Mutational analysis of a minibinder against acetyl-coenzyme A synthetase

A methionine stands out at this site on acetyl-coenzyme A synthetase, because both helices of the starting 72-residue minibinder converge on it. Around it lie nonpolar side chains, accessible backbone and several charged residues. All structures and changes in binding described here are computed, and none is measured.

Target sequence: MDDVINVSGHRMGTAEVESALVLHEHVAEAAVVGYPHDIKGQGIYAYVTLNTGVEATDELRKILVQLVRKEIGPIASPDVIQWAPGLPKTRSGKIMRRILRKIAANETEGLGDTSTLADPSVVDDLIANRANQ

Starting binder sequence: SKKKFRMRALIIYNSMMETFALDNISDRYFDKLQKEKGPEEYAKIFAKMDAEFNKMKDKIDAKYMRKLEALQ

Here is the predicted structure of the unmutated complex.
């Protein structure tokens, strides 16, 4: 099974949190970005894609937060988990982190023309599913 | 130990905060990527942006890996 590509050897930071989330049997992929947090200044926002047929529940969200707390520690746990049926990717399969960051920050006016994505409808789904209102 | 667990968590957290700052790189490439309609040229520009991100990320990872090793 191929893990997330690690082009520079052992990766740190967001990759540690993303890898911890993917430890769960129901998690297909995860992407972690920062967002403006009213109290902390900078919060941790996680997009999580579940395996096909898995129900996206608040119980599973809580389990995933606890998994990161156990694997890394409370300071690194996501402040927000948003369910993502898919992540915004280029035609070559690279995740568009700018789009994820802007959505997490509620800055959807600055996304620009999303028609060049492999699947532009993913962006509309992500905006509709925002967990940070 | 519990102390080492908390210190490792802090090292990872600080690495993550520095990594979030690298997301600014996409802002510098945004206009060029938005205007490019040819898929080959789009992928080339995106790869250049991605390479810049990874170069800076490697420096951050090396810094915090040394901190982790000093903790061990």
């Amino acid at each position: 099974m191929d893990d997330v590509i690690n082009v520079s050897g052992h990766r740190m930071g967001t990759a540690e949190v993303e890898s911890a989330l993917v430890l769960h049997e129901h998690v297909a992929e995860a992407a972690v970005v920062g967002y403006p947090h009213d109290i902390k200044g900078q919060g941790i926002y996680a997009y999580v894609t579940l395996n096909t047929g898995v129900e996206a529940t608040d119980e599973l969200r809580k389990i995933l937060v606890q998994l990161v707390r156990k694997e890394i520690g409370p300071i690194a746990s996501p402040d927000v988990i948003q369910w993502a049926p898919g992540l915004p990717k280029t035609r070559s399969g690279k995740i568009m982190r700018r789009i994820l960051r802007k959505i997490a920050a509620n800055e959807t006016e600055g996304l620009g023309d999303t028609s060049t994505l492999a699947d532009p409808s993913v962006v509309d789904d992500l905006i509709a599913n925002r967990a940070n209102q | 130990s519990k102390k080492k667990f908390r210190m490792r968590a802090l090292i990872i957290y600080n690495s993550m905060m520095e990594t979030f700052a690298l997301d600014n790189i996409s802002d510098r490439y945004f206009d060029k990527l938005q205007k490019e309609k040819g898929p080959e040229e789009y992928a080339k520009i995106f790869a250049k942006m991605d390479a810049e991100f990874n170069k800076m990320k490697d420096k951050i990872d090396a810094k915090y890996m040394r901190k982790l090793e000093a903790l061990q």

Binder helix 1 lays Phe5, Ile12, Tyr13, Met16 and Phe20 along the target and pairs Asp27 with target Arg98 and Arg101. Helix 2 covers target Met12. Each variant is compared with the parent sequence, the best binder up to that point.

Mutating phenylalanine 30 to tyrosine, aspartate 58 to asparagine and aspartate 61 to glutamate is predicted to be very damaging. In the parent, Phe30 rests against target Arg98, Leu111 and Gly112, Asp58 grazes target Ser8, and Asp61 meets target Met12. The variant cannot be placed reliably, so the cost of these conservative mutations is unexplained.

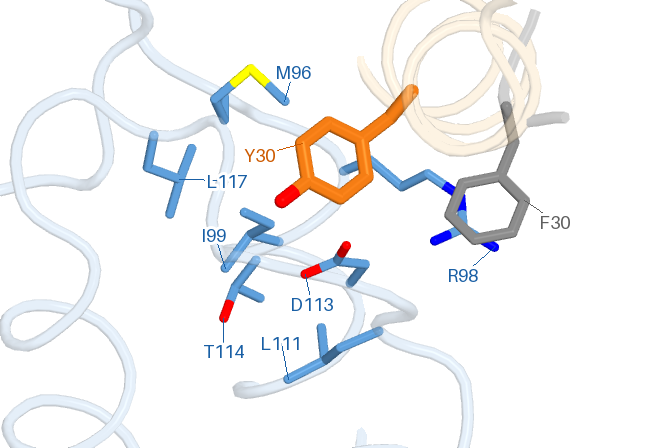
Phenylalanine 30 to tyrosine is overlaid on the parent pose near target Arg98 and Leu111, with the old side chain gray, the new one orange and target residues blue. In every panel, a dashed line is a polar contact in that particular model; some don't hold up in repeat predictions, and the text doesn't count them.

A variant with phenylalanine 5 to leucine, glutamine 34 to histidine and phenylalanine 46 to tyrosine comes out far behind in the prediction. The original residues touch separate target patches, around Ile72, Asp113 and Met96 respectively. No dependable pose emerges to show which matters.

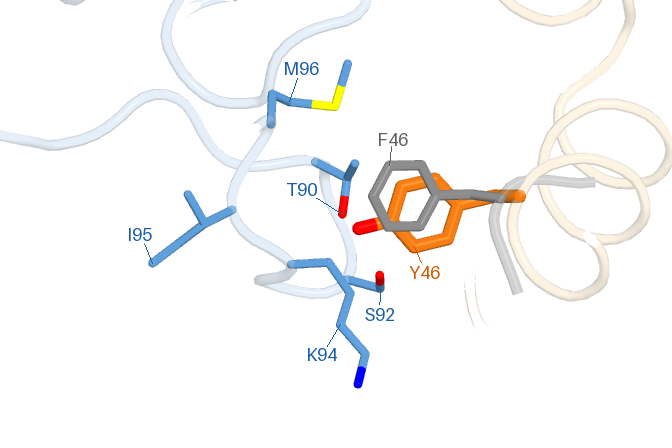
Phenylalanine 46 to tyrosine is overlaid on the parent pose near target Thr90, Lys94 and Met96.

Changing methionine 16 to leucine, methionine 17 to histidine and phenylalanine 20 to glycine is expected to reduce affinity sharply. Binder Met16 reaches target Val17 and Ile44, Met17 touches target Gln42, and Phe20 covers the target strand from Val32 to Gly34. The new pose is uncertain, but glycine plausibly both empties that last contact and loosens the helix.

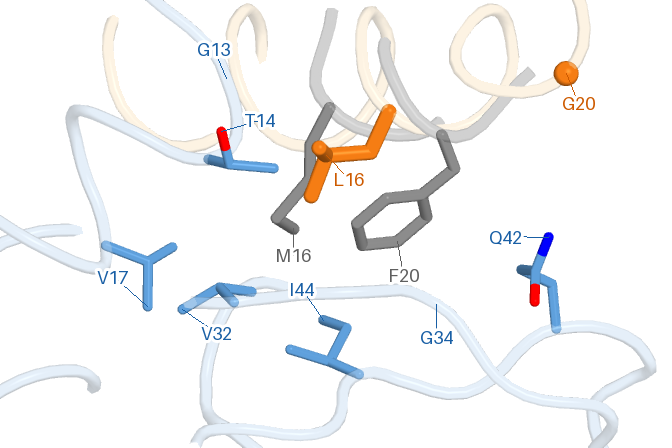
Methionine 16 to leucine and phenylalanine 20 to glycine are overlaid on the parent pose near target Val17, Val32 and Ile44.

The combination of isoleucine 11 to methionine, methionine 16 to phenylalanine and glutamine 34 to isoleucine is far inferior by the score. Binder Ile11 only brushes target Met12 and Gln34 lies against target Gly112 and Asp113, whereas Met16 is closely surrounded. A rigid ring may crowd that space, though no reliable pose confirms this.

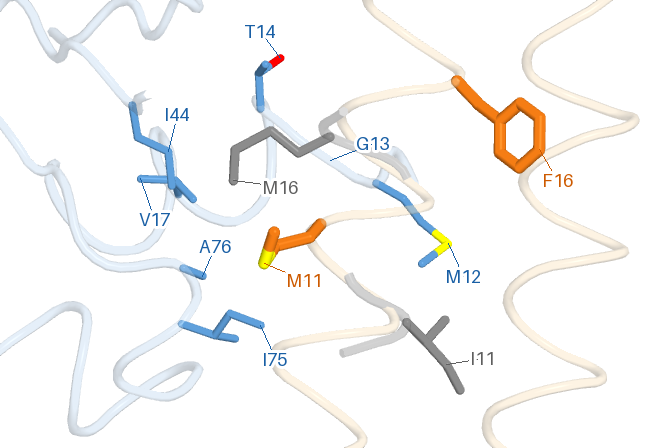
Methionine 16 to phenylalanine and isoleucine 11 to methionine are overlaid on the parent pose near target Met12, Val17 and Ile44.

Mutating phenylalanine 5 to tryptophan, methionine 16 to threonine and lysine 57 to arginine is predicted to be advantageous, and this variant becomes the parent sequence. Binder Thr16 gives up methionine's nonpolar reach but forms a hydrogen bond to the backbone of target Gly13. Arg57 keeps lysine's bond to the target Met12 backbone and adds one to target Thr14, despite approaching the like charge of target Arg11. Trp5 retains only target Ile72. The added hydrogen bonds may drive the gain, but no mutation is tested alone.

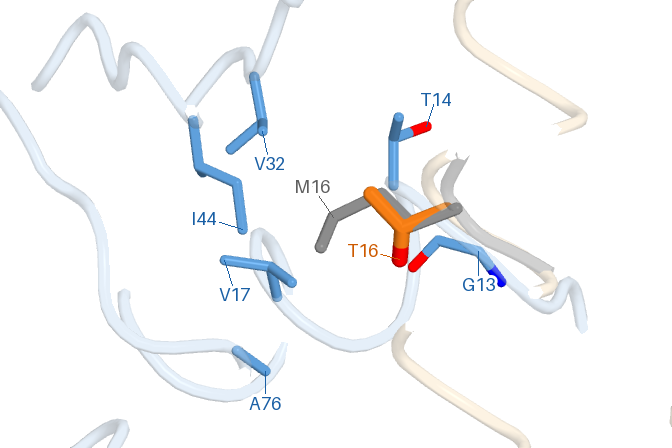
Methionine 16 to threonine is shown with target Gly13, Thr14 and Val17.

With tryptophan 5 to phenylalanine, alanine 47 to proline and arginine 57 to tyrosine, the binder comes out ahead in the prediction, and all three mutations are carried forward. Phe5 spans target Glu71, Ile72 and Gly73, while Pro47 makes no lasting contact. Tyr57 loses arginine's hydrogen bonds but lies against target Arg11 without a positive charge, which may relieve repulsion. The pose shifts, and binder Arg8 gains a salt bridge to target Glu16.

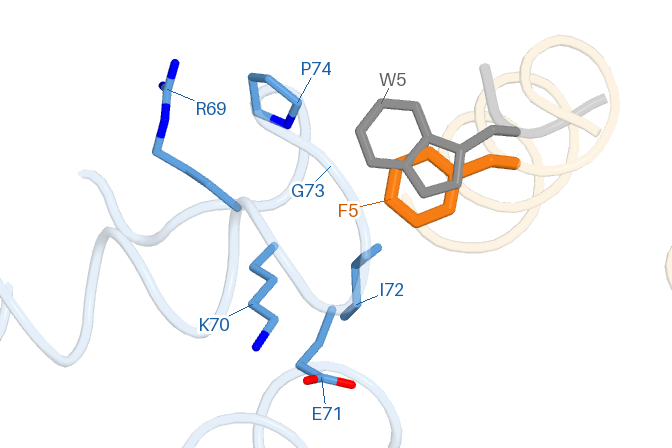
Tryptophan 5 to phenylalanine is shown with target Glu71, Ile72 and Gly73.

Together, methionine 17 to valine, asparagine 24 to glutamine and asparagine 54 to methionine are predicted to be very harmful. The parent's Met17 touches target Gln42 and Ile44, while its Asn24 and Asn54 hydrogen-bond to target Gln42 and Arg11 respectively. The variant sits differently, with Val17 on target Ile39, Gln24 on target Ile75 and Met54 skimming target Arg69. The lost contacts may help fix the binder's orientation.

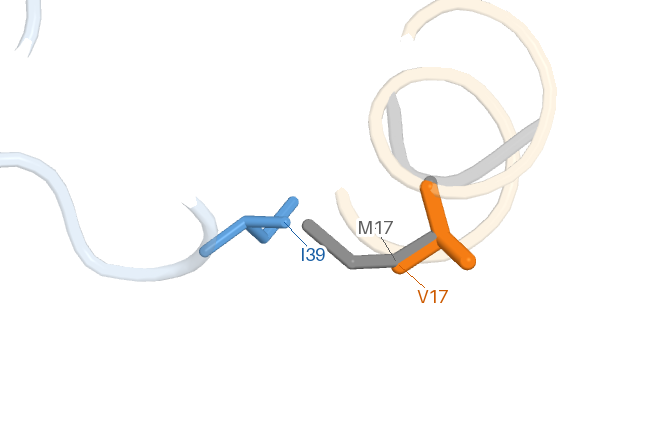
Methionine 17 to valine is shown near target Ile39, with the parent overlaid on the variant's pose.

A large loss of affinity is expected from aspartate 27 to asparagine, tyrosine 57 to tryptophan and tyrosine 64 to aspartate. These mutations remove the charge that pairs with target Arg101, enlarge the ring beside target Arg11 and replace the ring on target Met12 with a carboxylate. Without a trustworthy pose, any of them could be responsible.

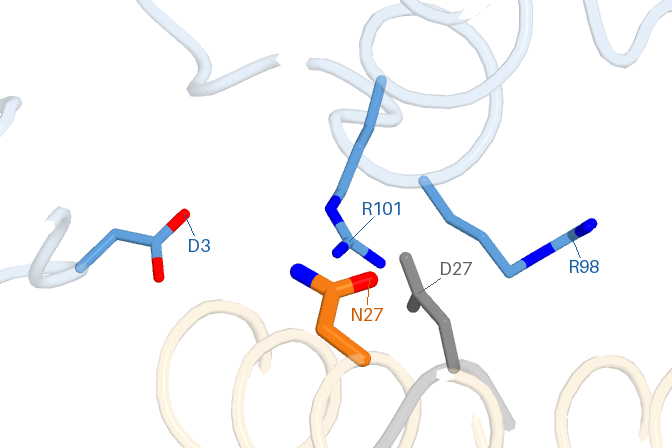
Aspartate 27 to asparagine is shown with target Asp3, Arg98 and Arg101.

The variant carrying aspartate 31 to glutamate, aspartate 61 to threonine and tyrosine 64 to phenylalanine is inferior by the score. Binder Asp31 bridges target Arg98 and Lys102, but Glu31 holds only the lysine. Thr61 still touches target Met12 but loses both the bond to its backbone and the salt bridge to target Arg11. Phe64 moves from target Met12 to Glu16. The thinner polar network probably contributes.

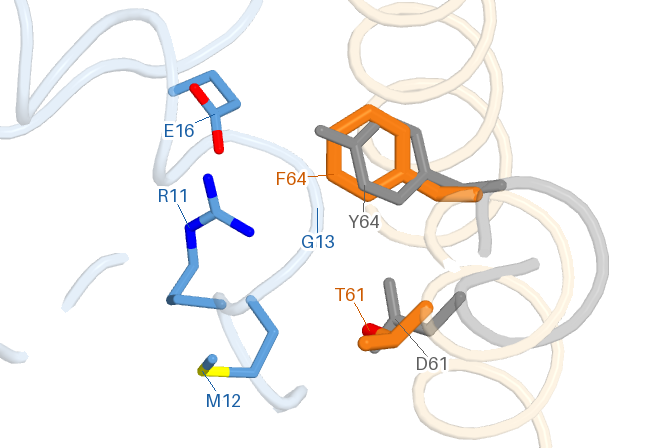
Aspartate 61 to threonine and tyrosine 64 to phenylalanine are shown with target Arg11, Met12 and Glu16.

Changing isoleucine 12 to serine, aspartate 31 to asparagine and phenylalanine 46 to tryptophan leaves the binder far behind in the prediction. Ser12 hydrogen-bonds to target Glu16 but no longer covers target Ile72, and Asn31 turns two salt bridges into hydrogen bonds. Phe46, which in this parent sits on target Asp3, Val4 and Asn6, gives way to a ring touching only the valine. The new hydrogen bonds apparently cannot repay the lost packing and charge pairing.

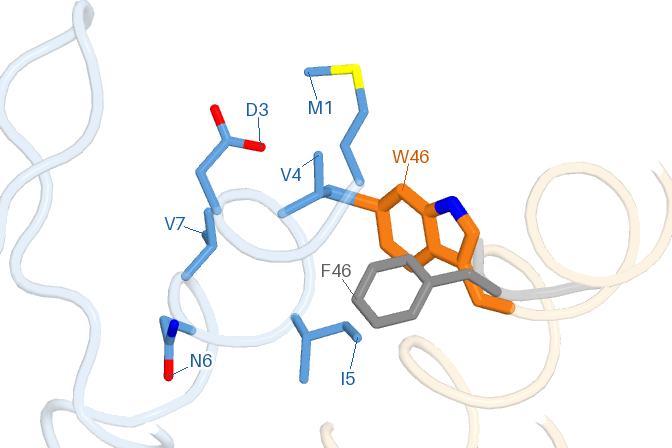
Phenylalanine 46 to tryptophan is shown with target Asp3, Val4 and Asn6.

Mutating tyrosine 13 to aspartate, phenylalanine 20 to isoleucine and asparagine 24 to serine is predicted to be severely damaging. Both parent rings contact target Ile44, and Asn24 bonds to target Gln42. The variant has no convincing placement, but a carboxylate and a smaller aliphatic group would probably cover this largely nonpolar patch poorly.

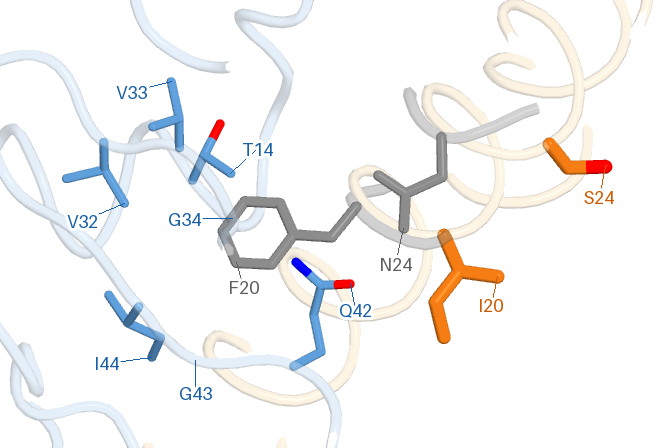
Phenylalanine 20 to isoleucine and asparagine 24 to serine are overlaid on the parent pose near target Val33, Gln42 and Ile44.

Combining aspartate 23 to asparagine, aspartate 27 to phenylalanine and phenylalanine 46 to glutamine is expected to reduce affinity greatly. Both binder aspartates form salt bridges with target Arg101, and neither replacement is charged. The pose is unresolved, and losing the ring on target Val4 may also matter.

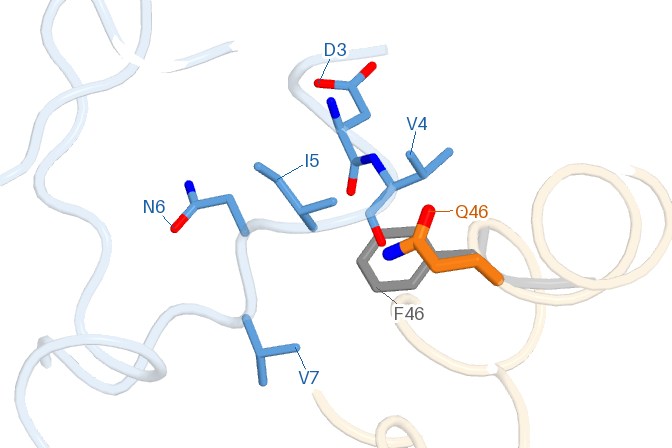
Phenylalanine 46 to glutamine is overlaid on the parent pose near target Asp3, Val4 and Asn6.

The set of glutamine 34 to glutamate, phenylalanine 46 to tyrosine and asparagine 54 to aspartate is predicted to be tolerated, with no clear gain, so the parent sequence stays. Binder Glu34 and Asp54 convert hydrogen bonds into salt bridges with target Arg98 and Arg11 respectively, while Tyr46 loses steady contact. These effects may cancel, or each may be small.

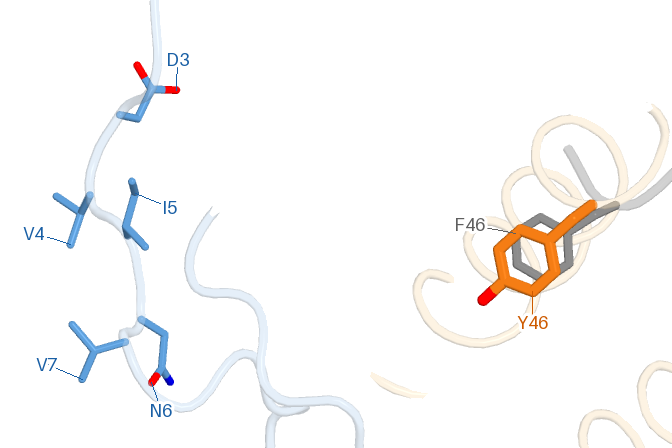
Phenylalanine 46 to tyrosine is shown with target Asp3, Val4 and Asn6.

With phenylalanine 5 to leucine, alanine 9 to leucine and tyrosine 57 to arginine, the binder is markedly inferior by the score. In a shifted pose, Leu5 disengages, and Leu9 touches target Ile72 while binder Ile12 loses it. Arg57 stays on target Arg11 but nears the positive charge of target Arg101. Because Arg57 also occurs in an earlier improvement, disturbed packing around target Ile72 is a plausible contributor.

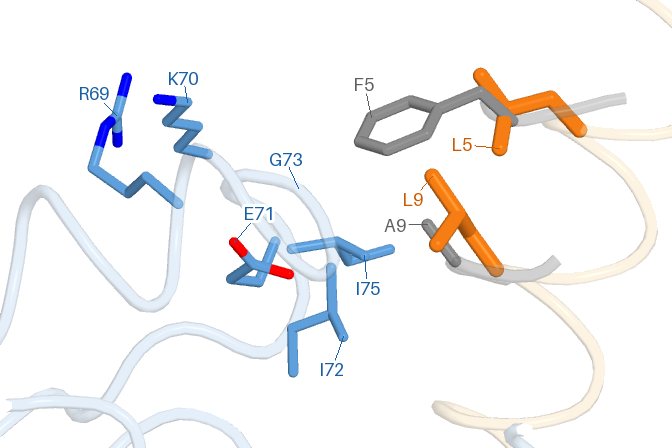
Phenylalanine 5 to leucine and alanine 9 to leucine are shown with target Glu71, Ile72 and Gly73.

Changing aspartate 23 to leucine, aspartate 27 to valine and glutamine 34 to methionine is predicted to be highly harmful. Nonpolar side chains replace both salt-bridge partners of target Arg101 and a hydrogen-bond partner of target Arg98. No reliable pose results, consistent with this basic helix needing polar partners.

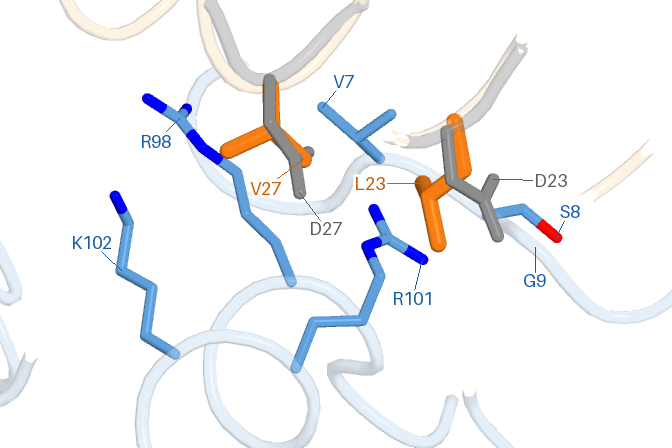
Aspartate 23 to leucine and aspartate 27 to valine are overlaid on the parent pose near target Arg98, Arg101 and Lys102.

A variant with arginine 8 to lysine, tyrosine 13 to threonine and aspartate 31 to glutamate falls far behind in the prediction. Lys8 loses the salt bridge to target Glu16, Thr13 keeps target Ile75 but not Ile44, and Glu31 again misses target Arg98. Side-chain geometry appears to matter even when charge is conserved.

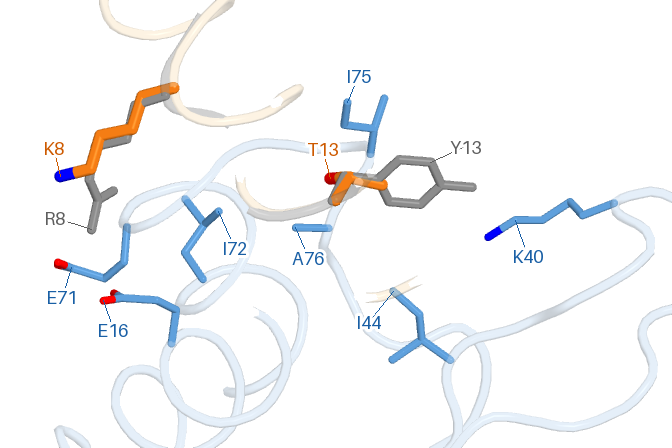
Tyrosine 13 to threonine and arginine 8 to lysine are shown with target Glu16, Ile44 and Ile75.

Affinity is expected to drop steeply with tyrosine 13 to leucine, tyrosine 57 to tryptophan and aspartate 61 to tyrosine. Leu13 trades target Ile44 for Ala76, Trp57 remains on target Arg11, and Tyr61 keeps only packing against target Met12. Target Arg11 loses its polar bonds to binder positions 54, 58 and 61, which may explain much of the decline.

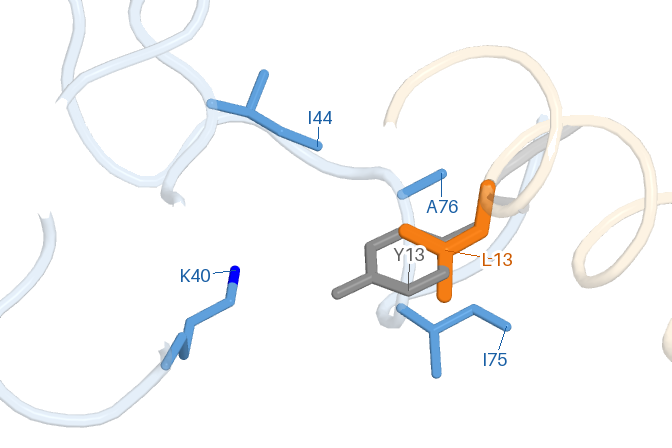
Tyrosine 13 to leucine is shown with target Ile44, Ile75 and Ala76.

The best design differs from the start by methionine 16 to threonine, alanine 47 to proline and lysine 57 to tyrosine. It comes out far ahead of the start in the prediction, and its interface is modelled with confidence.

Final binder sequence: SKKKFRMRALIIYNSTMETFALDNISDRYFDKLQKEKGPEEYAKIFPKMDAEFNKMYDKIDAKYMRKLEALQ

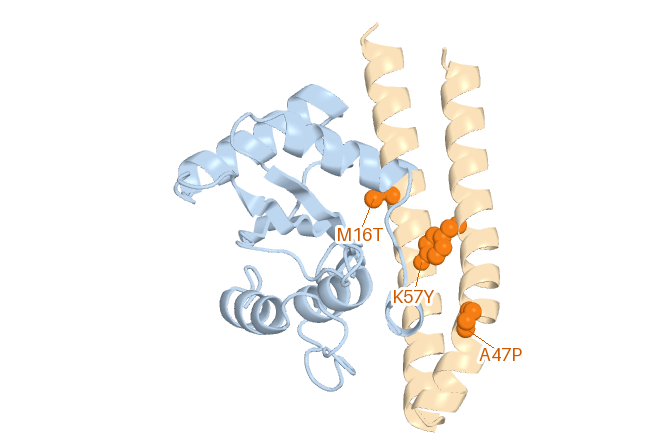
The final complex is shown with the target pale blue, the binder pale orange and the mutated binder side chains Thr16, Pro47 and Tyr57 as orange spheres.

The predictions favor a binder with a nonpolar face flanked by well-placed charges, although mutations made in groups leave each position's role an inference. On helix 1, they favor Phe5, a small Ala9 and Ile12 around target Ile72, aromatic rings at 13 and 20 beside target Ile44, and a threonine at 16 that bonds to the target backbone. Binder Arg8 pairs with target Glu16, Met17 and Asn24 engage target Gln42, and aspartates at 23, 27 and 31 meet the target's Arg98, Arg101 and Lys102 cluster. On helix 2, Asn54, Tyr57, Asp58 and Asp61 surround target Arg11, while Tyr64 and Met65 cover target Met12. The predictions disfavor variants that neutralize or lengthen these aspartates, replace the rings at 5, 13 or 20 with smaller groups, or put polar side chains where Ile12 and Tyr64 cover nonpolar target surface.